The target, a DUF3168 domain-containing protein from Actinomycetes: MGRRLPRVNALLLAVLRSALAPRVAVGTRIPGRMRYPFVLARRVGGAAPDPRLFYDVALVDVQVWATSDAEAEDIAQQSRGALADAARPPQWAFPGLGHIQHFSEEAAPVDIPSDAEDHGIYRYQATYTLTVRPPRAA

The starting nanobody (VHH): EVKLVESGGGLVQPGGSLRLSCAASGFDSRYAPFGWYRQTPGKQRDLVADIKVDGSTNYGDSVKGRFTISRDNTKNTVYLQMNSLKPEDTAVYYCAAVDVFSEDGTYWGQGTQVTVSS

The predicted pose of the binder on its target:
Amino acid sequence: MGRRLPRVNALLLAVLRSALAPRVAVGTRIPGRMRYPFVLARRVGGAAPDPRLFYDVALVDVQVWATSDAEAEDIAQQSRGALADAARPPQWAFPGLGHIQHFSEEAAPVDIPSDAEDHGIYRYQATYTLTVRPPRAA
Amino acid sequence: EVKLVESGGGLVQPGGSLRLSCAASGFDSRYAPFGWYRQTPGKQRDLVADIKVDGSTNYGDSVKGRFTISRDNTKNTVYLQMNSLKPEDTAVYYCAAVDVFSEDGTYWGQGTQVTVSS
């Protein structure tokens, strides 16, 4: 039975939605009409060191939009916590998606100053490295 | 097909209690966070309570101590026990669920009316 490398963005959605939904919307793309609070999570880099060993090392971007600075920071910390917790044994496993085996922080959540603050929207961004493994073969 | 069906709404006097139920089908509820929202005319839906996959809960400030969310995974049902009801709790209450495997976002029930007459 051949195993494929994990769909990293689908796994990110599953982990973050498990911890944050339904209160916080989570997506892998910026929507045309964003509802707050919102978390964007997606792979932005990384590479499988050896795909034959059936794991991938993904660099992921996590951004938060919220209507107060405190809320945005809190959600960024919750997102960090969810990804870290999902990697702790026993790892959170999702049928068909796999699991996070290892979590490390490349850039801690920091605020992103922007013109959106003139409209009461606050943003945070973090960058993580995730080692991911595929689901067990059916 | 995903279905969320609310029941248990109705008319109640201030100080009374109601228990709302949300029966879910069409997805694996073990991987679904659930929530109860409420809405009055002309306003956005407000979070009343949610329950995460691990069983942890969160409540809106105005209902803490009076409302309790719970789930029974053997029945695919989520409950909202509402005690010490006040006229300001009058609203349509919606069950919400997120299937973590779906990109469709949040699923909503049709809503059930709760009226607390003063």

The site on the target ran from a helix (L13, A14, R17, S18, A19) through a loop (A21 to V24) into a strand (A25 to G27), followed by T28 and R29. A separate loop contributed the nonpolar F94, P95 and L97.

All structures here were modeled, and every statement about binding is a prediction drawn from them, not a measurement. Residues are numbered sequentially along each chain, not by an antibody scheme. Mutations were always in the binder, and each variant was built on and compared with the reference, the best design up to that point.

## V100I/T106Y

The first variant changed V100 and T106 in CDR3. Neither had assignable contacts, because the starting design could not be placed reliably on the target. Predicted affinity increased greatly, and this variant became the reference.

I100 lay against target A14, R17 and F94. Y106 rested on target R17 and A25 and hydrogen-bonded to the backbone of V24 and V26. The larger side chains probably helped CDR3 span the helix and strand, though their shares of the gain could not be separated.

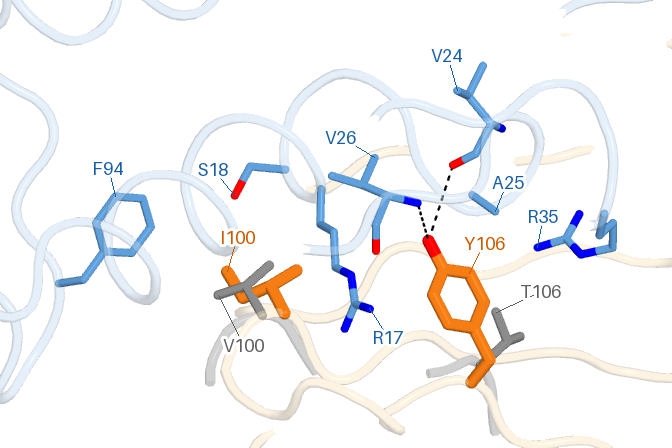
V100I/T106Y near target R17, V24, V26 and F94, with old side chains in gray, new ones in orange and target residues in blue. Only one of the repeated predictions is pictured each time, with dashes for its possible hydrogen bonds; a bond that most other predictions lack is treated as absent in the text.

## F34Y/D50N

F34 in CDR1 grazed target P22, while D50 in CDR2 sat against it. Mutating both was predicted to weaken binding sharply, and the reference was kept. No reliable binding mode remained. The added hydroxyl or the lost charge may have disturbed the surface that received the proline.

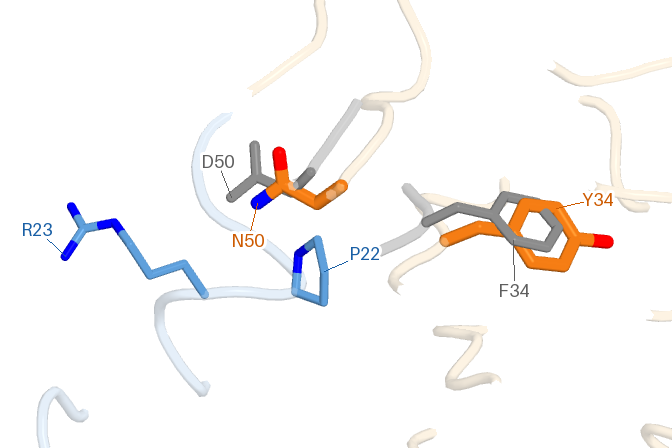
F34Y/D50N beside target P22 and R23.

## F101Y

F101 in CDR3 contacted target A14, F94 and L97. With tyrosine there, predicted affinity decreased, so phenylalanine stayed. Y101 retained only the contact with L97, suggesting that the hydroxyl was poorly accommodated in this nonpolar patch and shifted the ring.

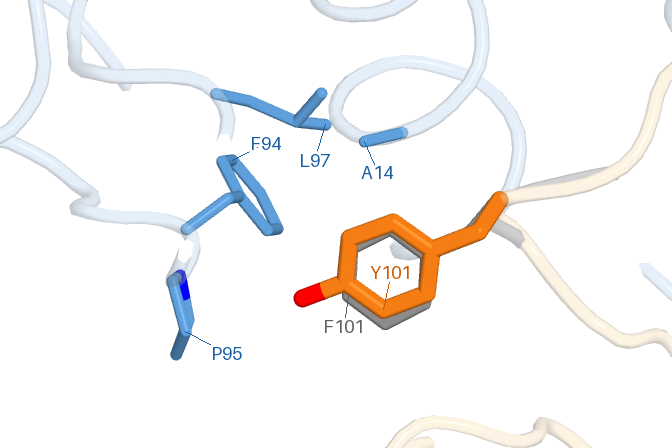
F101Y among target A14, F94, P95 and L97.

## K52F

K52 in CDR2 leaned on target A19 at the end of the helix. Phenylalanine made the nanobody much less likely to bind, by the model, and was not adopted. The variant had no dependable placement, perhaps because a rigid ring could not fit where the flexible lysine had.

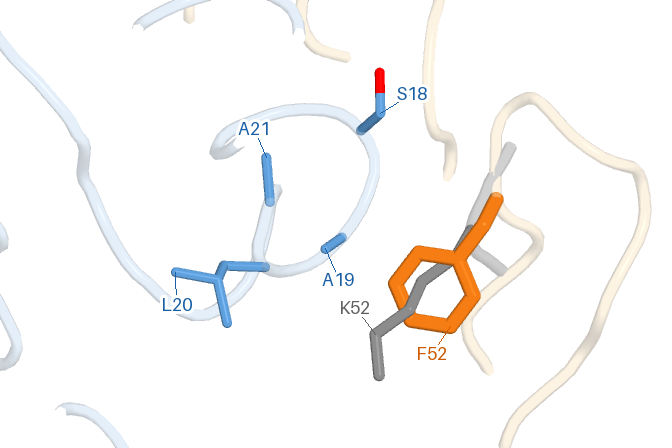
K52F next to target S18, A19 and A21.

## Y31M/K52S

This variant replaced Y31 in CDR1, which touched target P95, and shortened K52, the partner of target A19. Predicted affinity fell steeply, and neither mutation was kept. The complex could not be modeled with confidence. Losing the ring, the long lysine side chain or both could have been responsible.

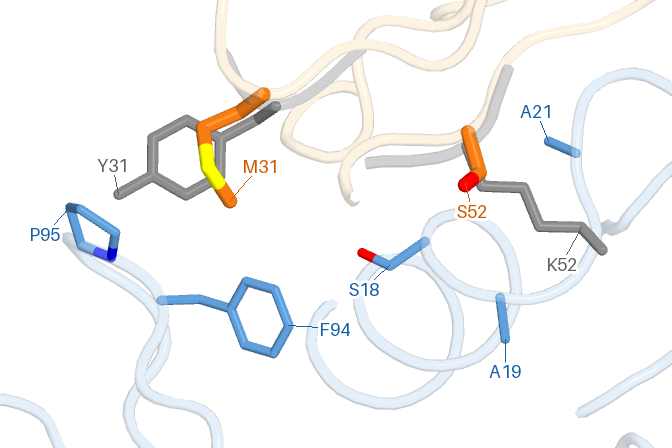
Y31M/K52S with target A19, F94 and P95.

## Y31S

Here Y31 alone was changed, removing the ring that met target P95. This was predicted to weaken binding greatly, and tyrosine was retained. S31 made no consistent contact with the target. Aromatic rings stack well on proline, and serine was probably too short to replace that interaction.

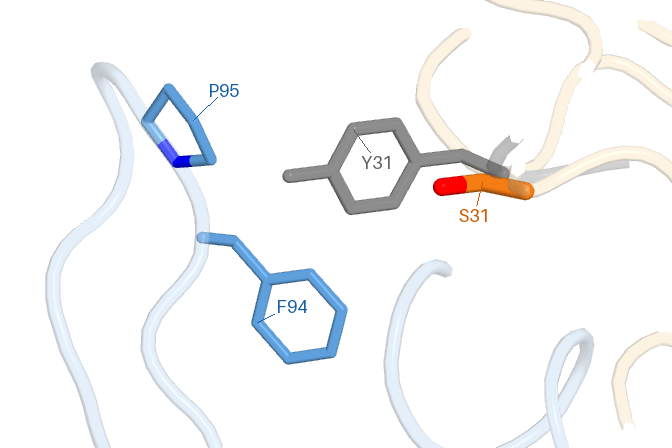
Y31S opposite target F94 and P95.

## I100Y

I100, nestled among target A14, R17 and F94, was enlarged to tyrosine. A large decrease in predicted affinity followed, so I100 remained. The variant found no convincing position on the target, possibly because the space beside the helix was too tight for an aromatic ring.

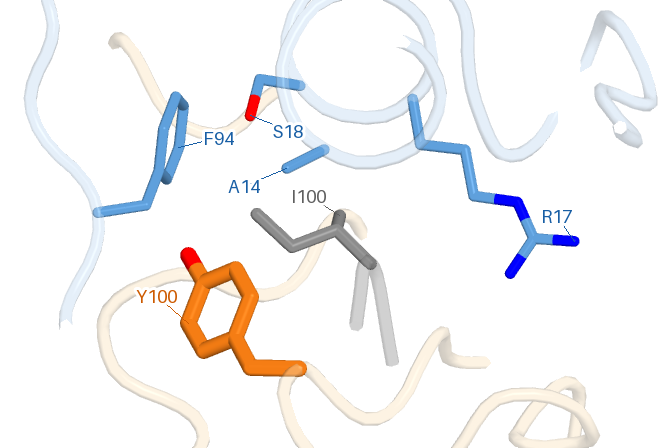
I100Y, superimposed on the reference pose, near target A14, R17 and F94.

## Y31F/Y106W

Y31 had contacted target P95, while Y106 had touched R17 and A25 and hydrogen-bonded to the V24 and V26 backbone. With both exchanged for other aromatics, the model rated binding far less likely, and the pair was dropped.

The bound arrangement became uncertain. Both mutations removed a hydroxyl, and the hydrogen bonds at 106 were a plausible loss, but tryptophan's bulk or the change at 31 could also have mattered.

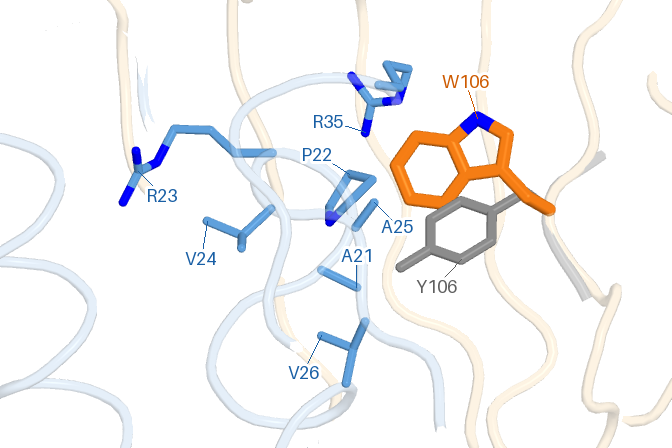
Y106W alongside target A21 to V26.

## P33Y

P33 in CDR1 sat against target A21. Tyrosine was predicted to weaken binding severely and was not carried forward. No trustworthy complex emerged. Proline is compact and restrains the backbone, so its replacement may have crowded the target or reshaped CDR1.

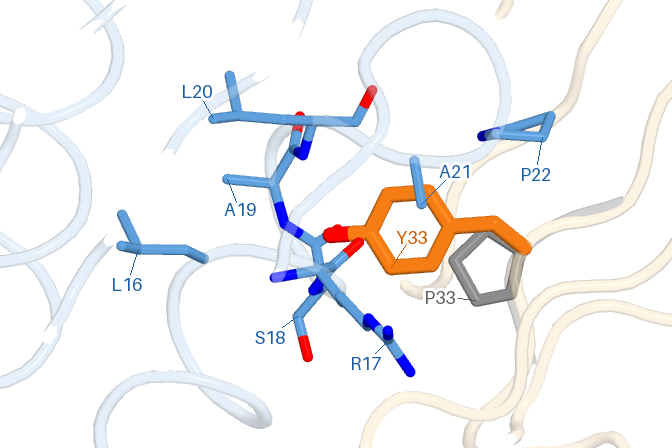
P33Y, superimposed on the reference pose, near target S18, A21 and P22.

## P33G/D99R

P33, the neighbor of target A21, became glycine, and D99 in CDR3, whose backbone hydrogen-bonded to target R17, became arginine. Predicted affinity decreased, leaving the reference unchanged.

G33 only brushed target P22, while R99 preserved the backbone bond. Elsewhere, binder E103 lost its hydrogen bonds to R17 and the T28 backbone. Binder Y106 left R17, instead touching P22 and bonding to its backbone. These shifts suggested that CDR3 had settled differently, through either mutation or both.

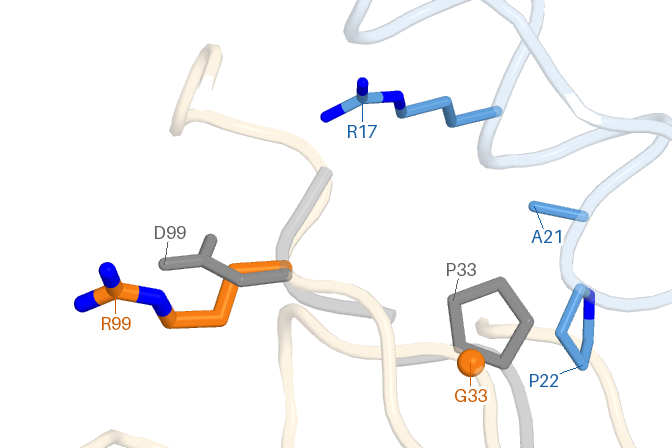
P33G/D99R with target R17, A21 and P22.

## E103T

E103 in CDR3 lay along target G27 and T28, hydrogen-bonded to the side chain and backbone of T28, and bonded to R17 through its own backbone. Threonine greatly lowered predicted affinity, so glutamate stayed. The variant could not be positioned reliably. A short, neutral side chain probably could not reproduce the carboxylate's bonds to T28.

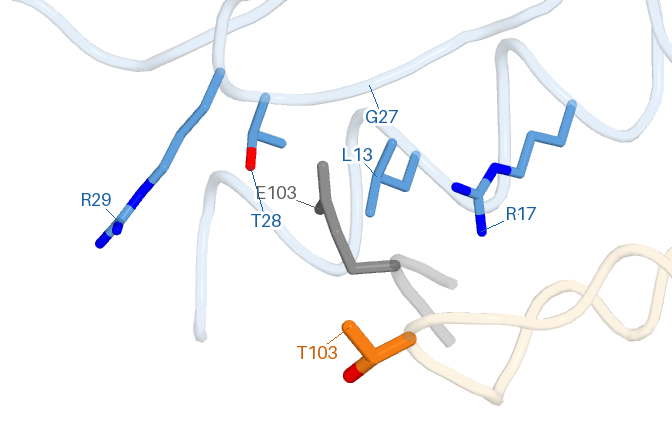
E103T near target R17, G27, T28 and R29.

## F34M/D99Q

F34 made only glancing contact with target P22, and D99 met target R17 through its backbone. Replacing both was predicted to weaken binding substantially, and the reference stood. No well-defined complex remained. The old contacts did little to explain so large a loss, though either residue might have supported the binder's loop structure.

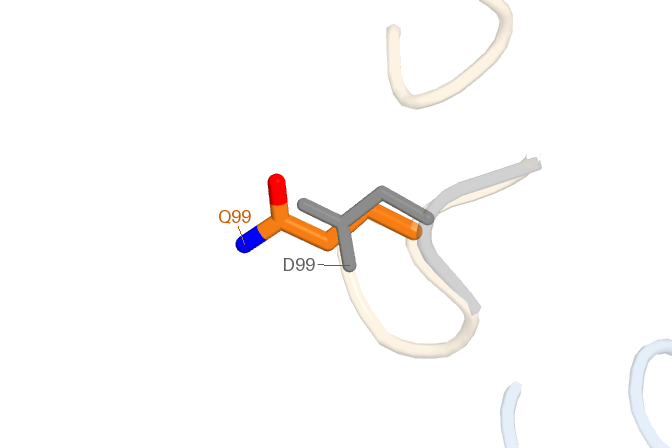
D99Q, with no target residue close enough to be drawn.

## P33E/I100V

This variant put a charge at P33, beside target A21, and trimmed I100, which contacted target A14, R17 and F94. It was much less likely to bind, by the model, and was set aside. Its placement was unresolved. Burying a carboxylate, freeing the CDR1 backbone or losing nonpolar contact at 100 could each have contributed.

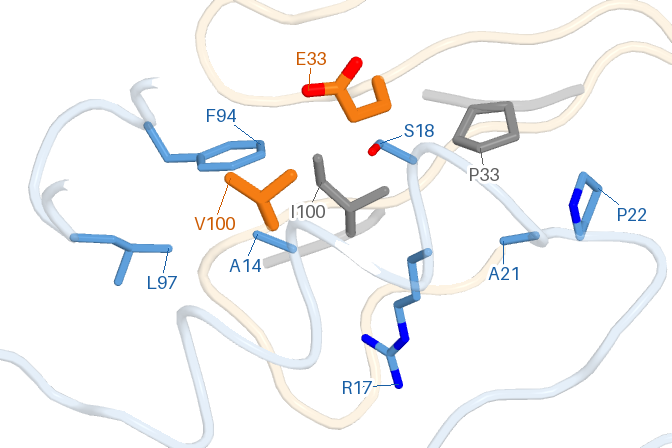
P33E/I100V with target A14, R17, A21 and F94.

## S102D

S102 in CDR3 contacted the target through a backbone hydrogen bond to R17. Aspartate was predicted to strengthen binding greatly, and the variant became the new reference.

D102 kept that bond, while binder Y106 lost its bond to the target V24 backbone, so the contacts did not explain the gain. The negative charge may have complemented the site's arginines or steadied the CDR3 turn.

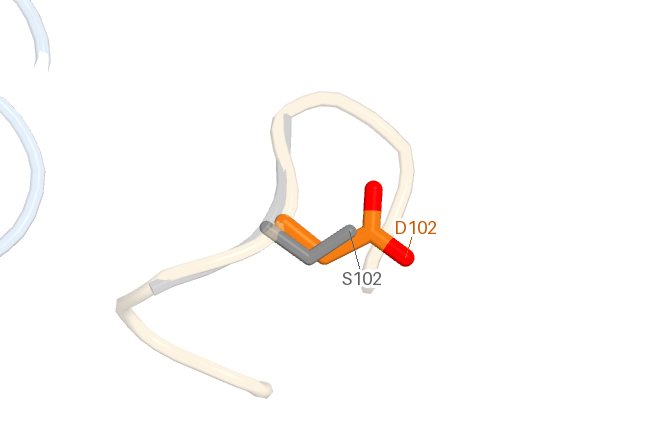
S102D, with no target residue near enough to appear.

## Y31W/E103N

Y31 rested on target P95. E103 had its earlier contacts with target R17, G27 and T28, and in this reference also bonded to the R29 backbone. The double mutation brought a large drop in predicted affinity and was not retained.

W31 touched both F94 and P95, whereas N103 kept only the backbone bond to R17. The lost contacts pointed toward position 103, although the variant did not isolate it.

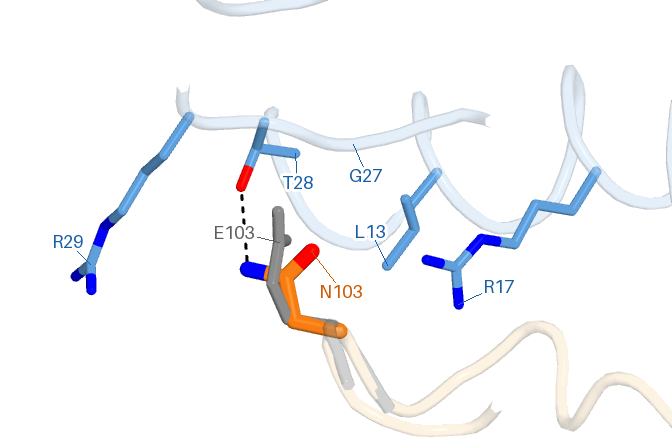
E103N facing target R17, G27, T28 and R29.

## V53I

V53 in CDR2 only just reached target S18. Predicted affinity increased with isoleucine, which joined the reference. I53 made fuller contact with S18, probably because its extra carbon closed a small gap while keeping valine's branched shape.

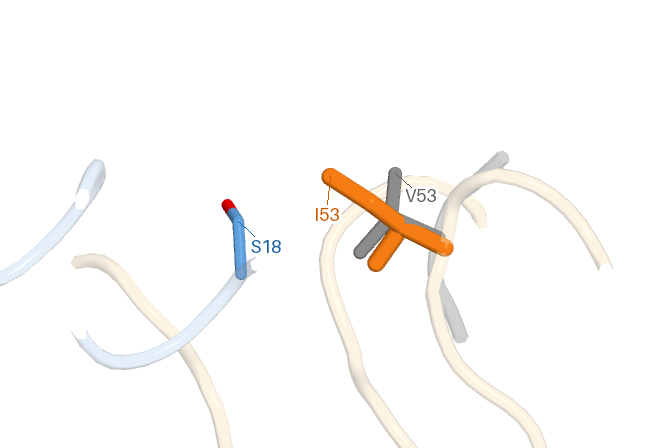
V53I beside target S18.

## D102M/E103Y

D102 and E103 both bonded to target R17 through their backbones, and E103 also engaged G27 to R29. Replacing both acids was predicted to weaken binding greatly, so both stayed.

M102 and Y103 kept the bonds to R17, but the contacts with G27 to R29 disappeared. As with threonine and asparagine, this was consistent with a need for a long acidic side chain at 103. Losing the charge at 102 may have added to the cost.

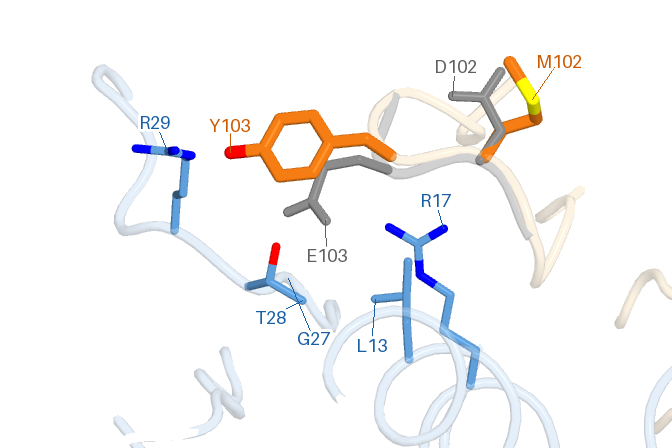
D102M/E103Y near target R17, G27, T28 and R29.

## The resulting design

The best design overall carried V53I/V100I/S102D/T106Y. It had a confidently modeled interface and much higher predicted affinity than the start.

Its sequence: EVKLVESGGGLVQPGGSLRLSCAASGFDSRYAPFGWYRQTPGKQRDLVADIKIDGSTNYGDSVKGRFTISRDNTKNTVYLQMNSLKPEDTAVYYCAAVDIFDEDGYYWGQGTQVTVSS

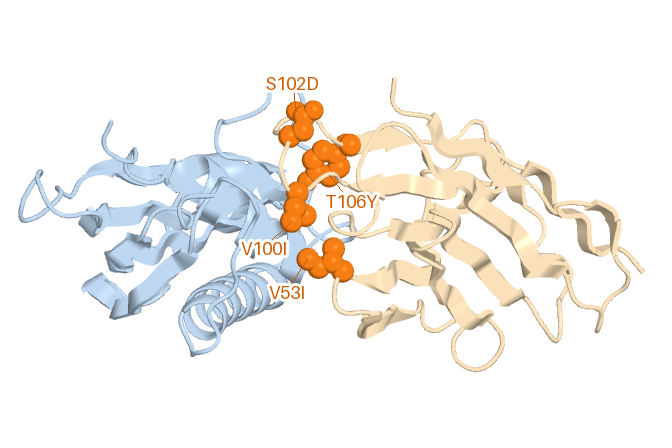
The whole complex, with the target in pale blue, the binder in pale orange and the V53I/V100I/S102D/T106Y side chains as orange spheres.

## What the target wants from a binder

The predictions favored an interface led by CDR3, with the backbone of binder residues 99, 102 and 103 hydrogen-bonding to target R17. Nonpolar I100 and F101 suited the patch around target A14, F94 and L97, while Y106 offered both a ring and a hydrogen bond to the strand. Acids were preferred at 102 and 103, with E103 reaching target T28 and R29.

Around that core, the predictions favored tyrosine at 31 against target P95, compact proline at 33 against A21, lysine at 52 against A19 and isoleucine at 53 against S18. Binder Y37, L47 and V98 also contacted the target's A21 to R23 loop but were never varied.

By the model, the changes to avoid were aromatic rings at 33, 52 or 100, a hydroxyl on the ring at 101, and short side chains at 31 or 103. F34, D50 and D99 were changed only in pairs, all predicted to weaken binding, so keeping them was the cautious choice.